# Design review: an antibody Fv against barstar

The starting design was an antibody Fv modelled against barstar, the inhibitor of the ribonuclease barnase, here from Pseudomonadota. It sat across several helices and neighbouring loops. All structures and outcomes below were computed, and none was confirmed by experiment.

Target sequence: MSATEAVVVMDGTRLVGHDKFHDSFAETFGFPDFYGRNMDAWIDCMSCLDDPDAGMSKLTIEPGKALTVRINNYLHFKDAAPQQWVDLMECAAFVNWRRTEKGRGAVLALAFYD

Starting design: VH: QVQLQESGAGLVKPSETLSLTCGVAGGSSRFYYLSWIRQPPGKGLEWIGEIDSSGYTYYNPSLKSRVTISVDTSKSQFSLKLSSVTAADTAVYYCARKDILSPQRGAFAYWGQGTLVTVSS VL: DIQMTQSPSILSASVGDRVTITCRASQSSVFDVAWYQQKPGKAPTLVIYDTTKLQSGVPSRFSGTESGTEFTLTISSLQPDDFATYYCQQSFGPPITFGQGTKLEIK

Structure prediction before any mutation:
Amino acid sequence: MSATEAVVVMDGTRLVGHDKFHDSFAETFGFPDFYGRNMDAWIDCMSCLDDPDAGMSKLTIEPGKALTVRINNYLHFKDAAPQQWVDLMECAAFVNWRRTEKGRGAVLALAFYD
Amino acid sequence: QVQLQESGAGLVKPSETLSLTCGVAGGSSRFYYLSWIRQPPGKGLEWIGEIDSSGYTYYNPSLKSRVTISVDTSKSQFSLKLSSVTAADTAVYYCARKDILSPQRGAFAYWGQGTLVTVSS
Amino acid sequence: DIQMTQSPSILSASVGDRVTITCRASQSSVFDVAWYQQKPGKAPTLVIYDTTKLQSGVPSRFSGTESGTEFTLTISSLQPDDFATYYCQQSFGPPITFGQGTKLEIK
Repeated sequence: MSATEAVVVMDGTRLVGHDKFHDSFAETFGFPDFYGRNMDAWIDCMSCLDDPDAGMSKLTIEPGKALTVRINNYLHFKDAAPQQWVDLMECAAFVNWRRTEKGRGAVLALAFYD
Repeated sequence: QVQLQESGAGLVKPSETLSLTCGVAGGSSRFYYLSWIRQPPGKGLEWIGEIDSSGYTYYNPSLKSRVTISVDTSKSQFSLKLSSVTAADTAVYYCARKDILSPQRGAFAYWGQGTLVTVSS
Repeated sequence: DIQMTQSPSILSASVGDRVTITCRASQSSVFDVAWYQQKPGKAPTLVIYDTTKLQSGVPSRFSGTESGTEFTLTISSLQPDDFATYYCQQSFGPPITFGQGTKLEIK
């Protein structure tokens, strides 16, 4: 297997709390200025990772590829914000489900590192 | 099925605070937004703001300085307060709900019947 | 903020006609649109979600399509029960925004 995997590393300690979560993702991915800073907007932006013309993220991947978001210190995030951790997992799954429903491939994977 | 019911005073004096409550019954999703949407007589729909299931609020920038949305989980209710009202705030006020992790994501699948609030001396 | 420009403001048509109502988004990032029907004195009811999907209980004569930033609601054979005001809505926000409305008058 010789495919290059795209990986973005994020610090779980910086995801605790509503504002920190959205600041971290918006900065890392370069979400647009009108980003709504809720999980609805998060789903919209992350659904467009392979579409640079959508203007939903500065960080993009090639069509047909998936991006792995690696969360370092994930136990801190999970323990300090268990509801946000579940929300992240469910919303990431929903991104891929919605793309599959529209005949597109999955675009997003999560990896949890301690 | 989710059921929503608005209640509150139908007449408010200028410069006072408009206060409404929405009772929420039913529903199985834990990922939702509870919203207030208004419609002046003969005019279109205007989103006022919403509160998510974790209690975080989002407000229309045009109204943000005057709006408070809150939830009382013990009564299964959420509320709207709009301060310093004028005649321009006369409208039918709706509560509505959208679920995030459903096929209808982003759409308001559930609406209350609406309540008219008139701002008049 | 994302603006939804809806047209026409008023549409007169006869029973059996094919009618279309159009909404244009001010941002190309809008790709999911909902459509609502509102009858006088009633709350809006959801007709179309996710641009093309019919809400449960909505007759199959209603459909939604998109082309670029334009979103269209179509009623393929207008029935008397369909006279109402229709609104589009974008959900990328907040702020959530609606089109200005189209009053569909039969005859």

H: and L: mark the binder's heavy and light chains, and residues without a prefix belong to the target. Numbering runs sequentially along each chain, without an antibody scheme.

In the starting model, H:R30 formed salt bridges with D87 and E90, while H:Y33, H:Y56 and H:Y58 covered a polar patch at H18, D19 and N38. From CDR-H3, H:K98 paired with D40, H:R105 paired with D40 and D44, and H:L101 rested on F94. The light chain laid L:F31 and L:F92 against D44 and M56, and set L:D32 and L:D50 opposite the basic R98 and K102.

Each mutant was built on and compared with the incumbent, the best design up to that point.

## 1. L:D32->E

Against the target, the L:D32->E mutant was predicted to perform on par with the incumbent. In CDR-L1, the aspartate had bridged to R98 and K102 while lying near the like charge of D44. Glutamate, longer by one methylene, kept the R98 bridge, lost K102 and remained near D44. Either acid apparently suited this mixed-charge site, and the starting design stayed in place.

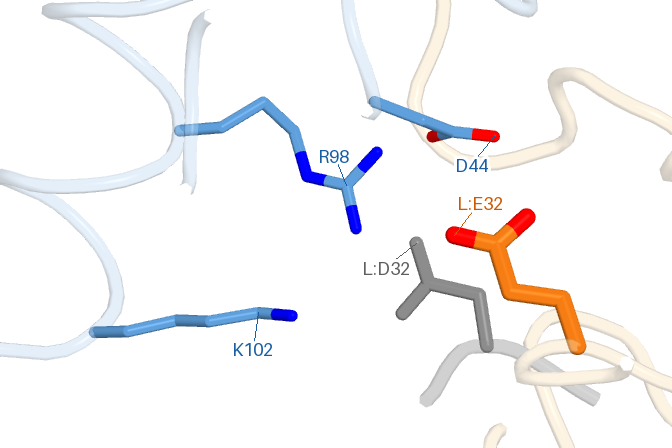
L:D32->E beside D44, R98 and K102, with the old side chain in gray, the new one in orange and target residues in blue. Each close-up shows one of several predicted models, with close polar atoms joined by dashes; the discussion ignores those that don't recur across predictions.

## 2. H:Y56->D

What H:Y56->D did to predicted binding was weaken it sharply. This CDR-H2 tyrosine had leaned on H18 and hydrogen-bonded to both H18 and D19. The mutant could not be placed reliably, so its contacts were unknown. Losing the ring and bringing a negative charge toward D19 were plausible causes. The mutation was dropped.

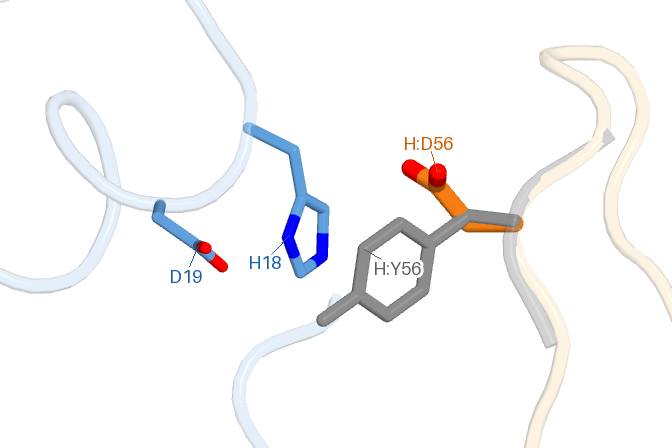
H:Y56->D with target residues H18 and D19.

## 3. H:F31->L

Predicted affinity after H:F31->L was essentially unaltered. The CDR-H1 phenylalanine had lain against D87 and E90, whereas leucine reached only D87. A smaller aliphatic side chain seemed sufficient here, but it offered no reason to replace the incumbent.

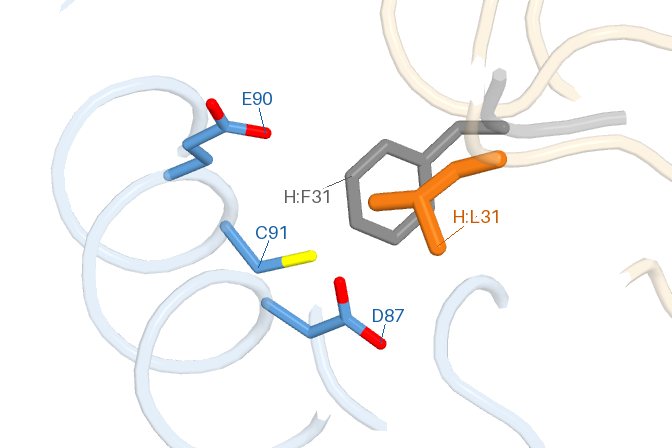
H:F31->L with target residues D87, E90 and C91.

## 4. L:S91->M

The L:S91->M mutant was a worse predicted binder than the incumbent. The serine, in CDR-L3, had only grazed D40 and D44, and the mutant's placement was too uncertain to interpret. Methionine may have crowded a position suited to a small residue, although no contact demonstrated this. Serine was kept.

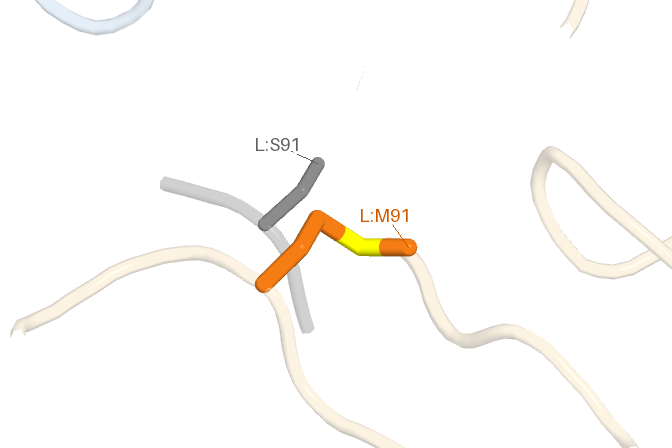
Close-up of L:S91->M, with no target residue near enough to be drawn.

## 5. H:L101->N

H:L101->N appeared detrimental to modelled binding. Leucine had given CDR-H3 a hydrophobic contact with F94 on a target helix. No dependable binding geometry emerged for the mutant, but asparagine is polar and roughly similar in size, which suggested that the site needed a nonpolar surface. The incumbent stood.

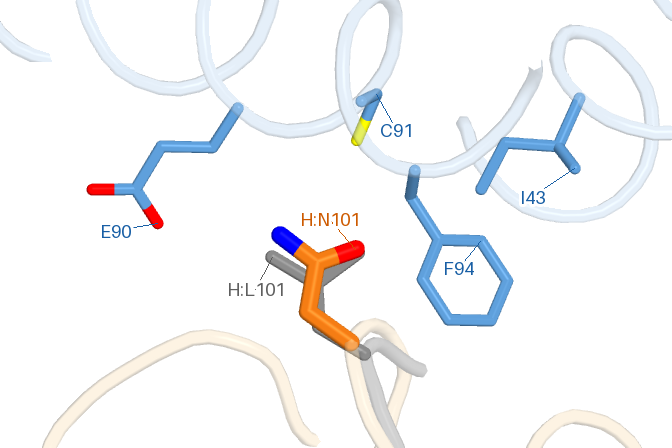
H:L101->N with target residues I43, E90, C91 and F94.

## 6. L:S28->R

Against the target, the L:S28->R mutant was predicted to perform better than the incumbent. The CDR-L1 serine had merely brushed A54, while arginine reached the backbone of D53 and made a hydrogen bond. Elsewhere, L:F92 gained contact with A41 and L:F31 lost contact with D44. The longer reach to this target loop probably helped, and the mutant became the incumbent.

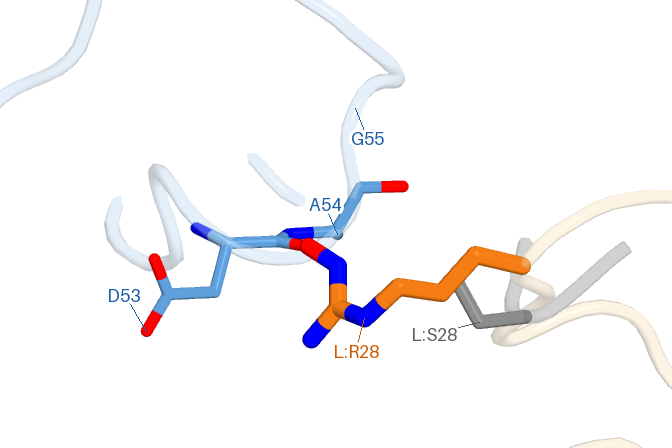
L:S28->R with target residues D53, A54 and G55.

## 7. H:L101->D

The effect of H:L101->D was to weaken predicted binding greatly. In the incumbent, leucine lay against E90 and F94, but the aspartate mutant had no trustworthy placement. Like asparagine, aspartate removed hydrophobic surface, and repulsion from E90 could explain why its penalty was larger. Leucine was retained.

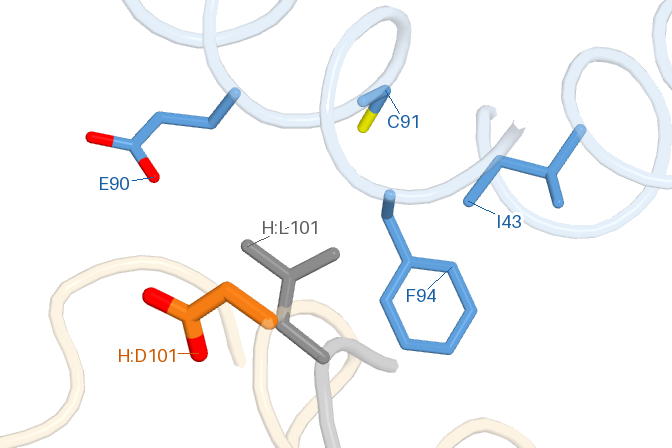
H:L101->D with target residues I43, E90, C91 and F94.

## 8. H:Y58->T

Computed affinity after H:Y58->T was compromised. The CDR-H2 tyrosine had hydrogen-bonded to H18 and rested against N38, whereas threonine held no consistent contact with the target. It still offered a hydroxyl, but presumably on too short a side chain to span the gap. The mutation was not kept.

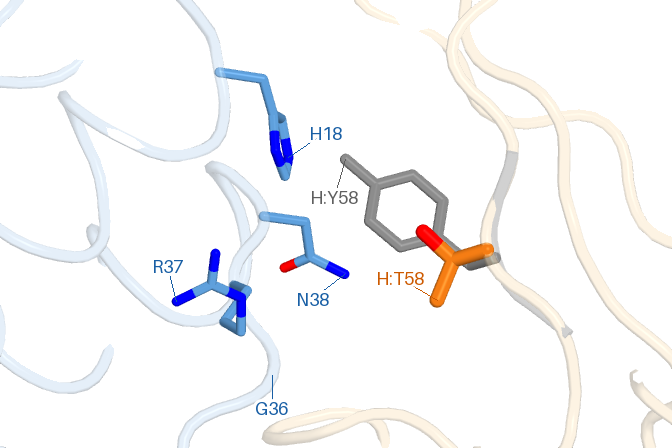
H:Y58->T with target residues H18, G36, R37 and N38.

## 9. H:F31->L, H:R105->Y, L:R28->S and L:D32->E

The mutant combining H:F31->L, H:R105->Y, L:R28->S and L:D32->E was a better predicted binder than the incumbent. In CDR-H3, H:R105 had bridged to D40 and D44, bonded to the D40 backbone and touched I43 and F94, but it also lay near the positive R98. Tyrosine gave up the salt bridges and settled against F94 and R98.

H:L31 again kept D87 and lost E90. L:E32 kept R98, lost K102 and lay near D44, while the return to L:S28 removed the D53 backbone bond. Elsewhere, L:F31 regained D44 and L:F92 picked up P32.

Exchanging repulsion near R98 for aromatic packing was a plausible explanation, since H:F31->L and L:D32->E had each been neutral and L:R28->S undid an earlier gain. However, H:R105->Y was never tested alone, so the improvement belonged to the set. All four mutations went forward in the new incumbent.

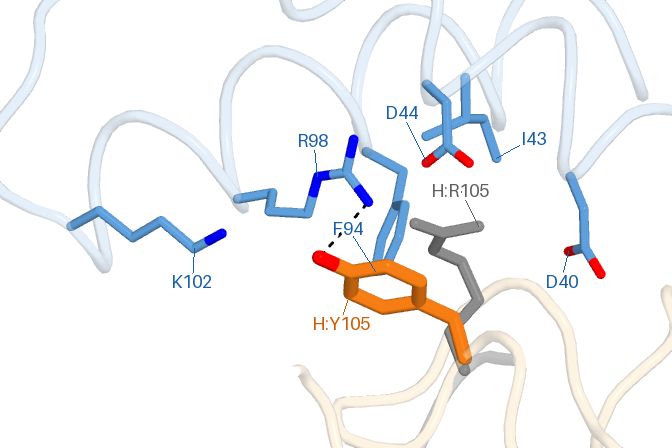
H:R105->Y with target residues D40, I43, D44, F94, R98 and K102.

## 10. H:E50->N

H:E50->N appeared harmful to predicted binding. The CDR-H2 glutamate had only skimmed N38, and asparagine made no lasting target contact. H:Y33 gained a hydrogen bond to N38, but L:S29 lost M56, L:F31 lost D44 and L:F92 lost P32. The direct contacts did not explain the result, though the light-chain losses hinted at a shift in how the Fv sat. Glutamate stayed.

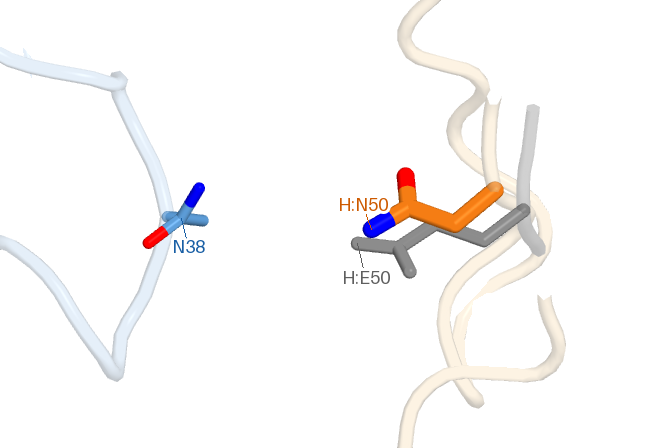
H:E50->N with target residue N38.

## 11. H:Y33->S, H:Y56->N, L:S29->T and L:F92->R

Against the target, the mutant carrying H:Y33->S, H:Y56->N, L:S29->T and L:F92->R was predicted to perform worse than the incumbent. In CDR-L3, L:F92 had nestled among P32, F34, Y35, A41, D44, C45 and M56. Arginine retained M56 and formed a salt bridge with D44, but gave up the rest.

H:S33 lost the tyrosine's hold on N38 and the M39 backbone. H:N56 stayed against H18 and hydrogen-bonded to it in place of D19, and L:T29 traded F34 and M56 for a faint contact with A54. Elsewhere, H:I100 met D40 and L:E32 bridged to K102, while H:Y58 lost its H18 bond, L:Q27 lost F34 and L:F31 lost D44.

The new polar contacts apparently did not repay the lost aromatic packing, although no single mutation could be blamed. None was kept.

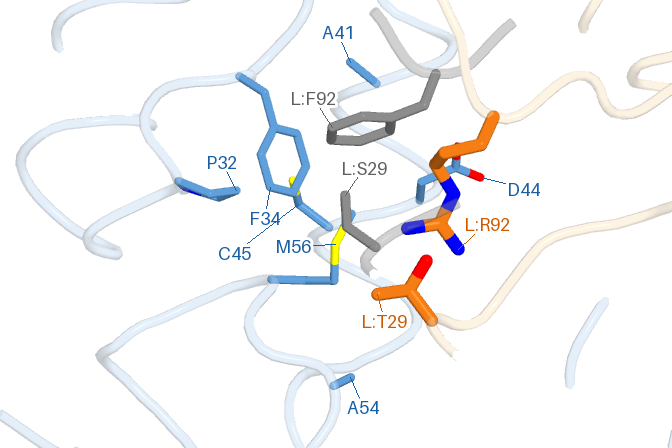
L:F92->R and L:S29->T with target residues P32, F34, A41, D44, C45, A54 and M56.

## 12. H:L31->V, H:Y33->W, H:Y105->W and L:F31->I

What H:L31->V, H:Y33->W, H:Y105->W and L:F31->I together did to predicted binding was weaken it severely. Both tryptophans spread further than the tyrosines they replaced. H:W33 touched N38, M39 and D40 but lacked the M39 backbone bond, and H:W105 added D40, I43 and D44 to F94 and R98.

The smaller side chains withdrew, with H:V31 scarcely reaching D87 and L:I31, in CDR-L1, keeping D44 but losing C48 and M56. H:R30 also lost its bridge to D87. The cost could not be divided among the mutations, and the incumbent remained.

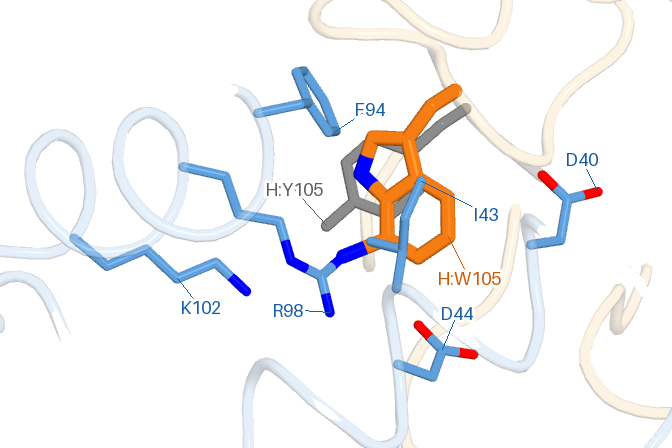
H:Y105->W with target residues D40, I43, D44, F94, R98 and K102.

## 13. H:Y33->W

Predicted affinity with H:Y33->W alone was heavily compromised. Tryptophan kept this CDR-H1 position against N38 but lost the hydrogen bond to the M39 backbone. L:F92 also lost Y35 and A41, although L:E32 gained a bridge to K102. The site seemed to need tyrosine's particular reach and hydroxyl, which neither tryptophan nor serine reproduced. This mutation could have accounted for much of the preceding mutant's decline, and it was discarded.

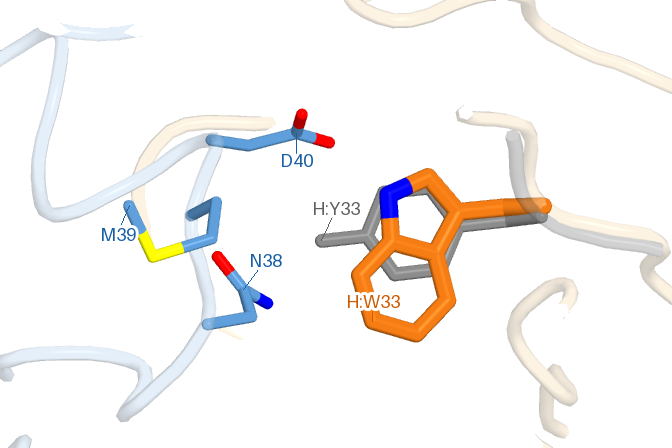
H:Y33->W with target residues N38, M39 and D40.

## 14. L:P95->M

The L:P95->M mutant was a far better predicted binder than the incumbent. Neither residue at this CDR-L3 position held a persistent target contact. Elsewhere, H:L31 gained M39, H:Y58 added packing against H18 and H:P103 reached W97, while L:S29 lost M56 and L:F31 lost D44 and C48. Replacing the rigid proline may have let the loop and the paired domains settle differently, but the contacts did not account for so large a gain. The mutation was carried forward.

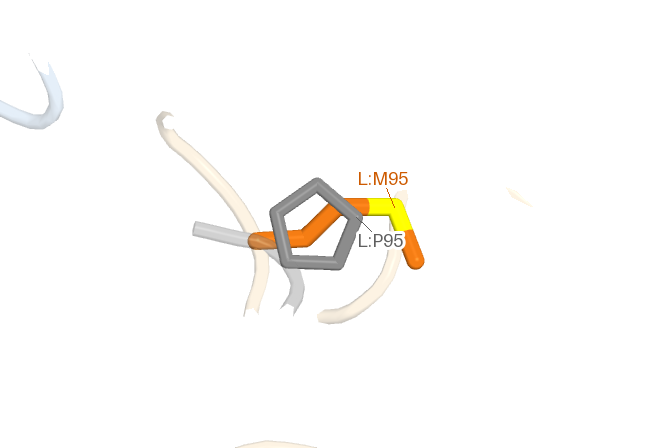
Close-up of L:P95->M, with no target residue near enough to be drawn.

## The final design

The best design was mutant 14, which differed from the start by H:F31->L, H:R105->Y, L:D32->E and L:P95->M. It was predicted to bind far better than the starting design, and its interface was modelled with confidence.

Final sequence: VH: QVQLQESGAGLVKPSETLSLTCGVAGGSSRLYYLSWIRQPPGKGLEWIGEIDSSGYTYYNPSLKSRVTISVDTSKSQFSLKLSSVTAADTAVYYCARKDILSPQYGAFAYWGQGTLVTVSS VL: DIQMTQSPSILSASVGDRVTITCRASQSSVFEVAWYQQKPGKAPTLVIYDTTKLQSGVPSRFSGTESGTEFTLTISSLQPDDFATYYCQQSFGPMITFGQGTKLEIK

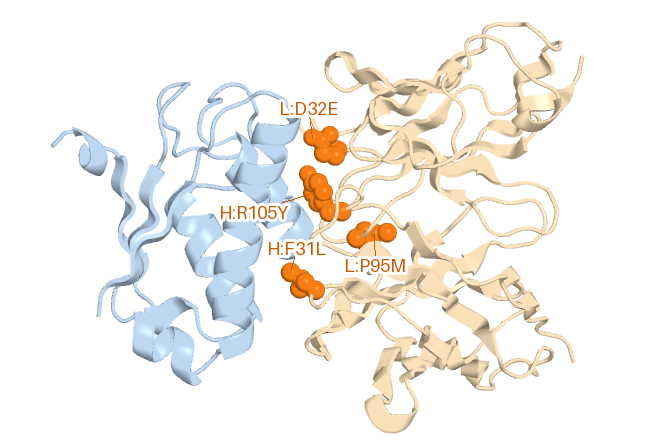
The whole final complex, with the target in pale blue, the binder in pale orange and side chains that differ from the start as orange spheres.

## What the target wanted from a binder

The predictions favored tyrosines at H:33, H:56 and H:58, where rings and hydroxyls together engaged H18, D19, N38 and the M39 backbone, and a hydrophobic leucine at H:101 against F94. Single mutations supported each of these choices. The evidence for L:F92 in the largely nonpolar patch around F34 and M56, and for H:Y105 against F94 and R98, came only from combinations. In the final model, H:Y105 also hydrogen-bonded to D44 and R98.

Complementary charges completed the modelled interface: H:R30 faced D87 and E90, H:K98 faced D40, and acids at L:32 and L:50 faced R98 and K102. Of these, only L:32 was varied, and it accepted either acid. H:31 similarly accepted phenylalanine or leucine. Arginine at L:28 helped on its own, though the final design did without it.

Positions with little direct contact also mattered, with the predictions favoring methionine over proline at L:95 and the retention of L:S91 and H:E50. The changes they weighed against were polar or acidic residues at H:101, aspartate at H:56, a short side chain at H:58, and added bulk at H:33 or L:91.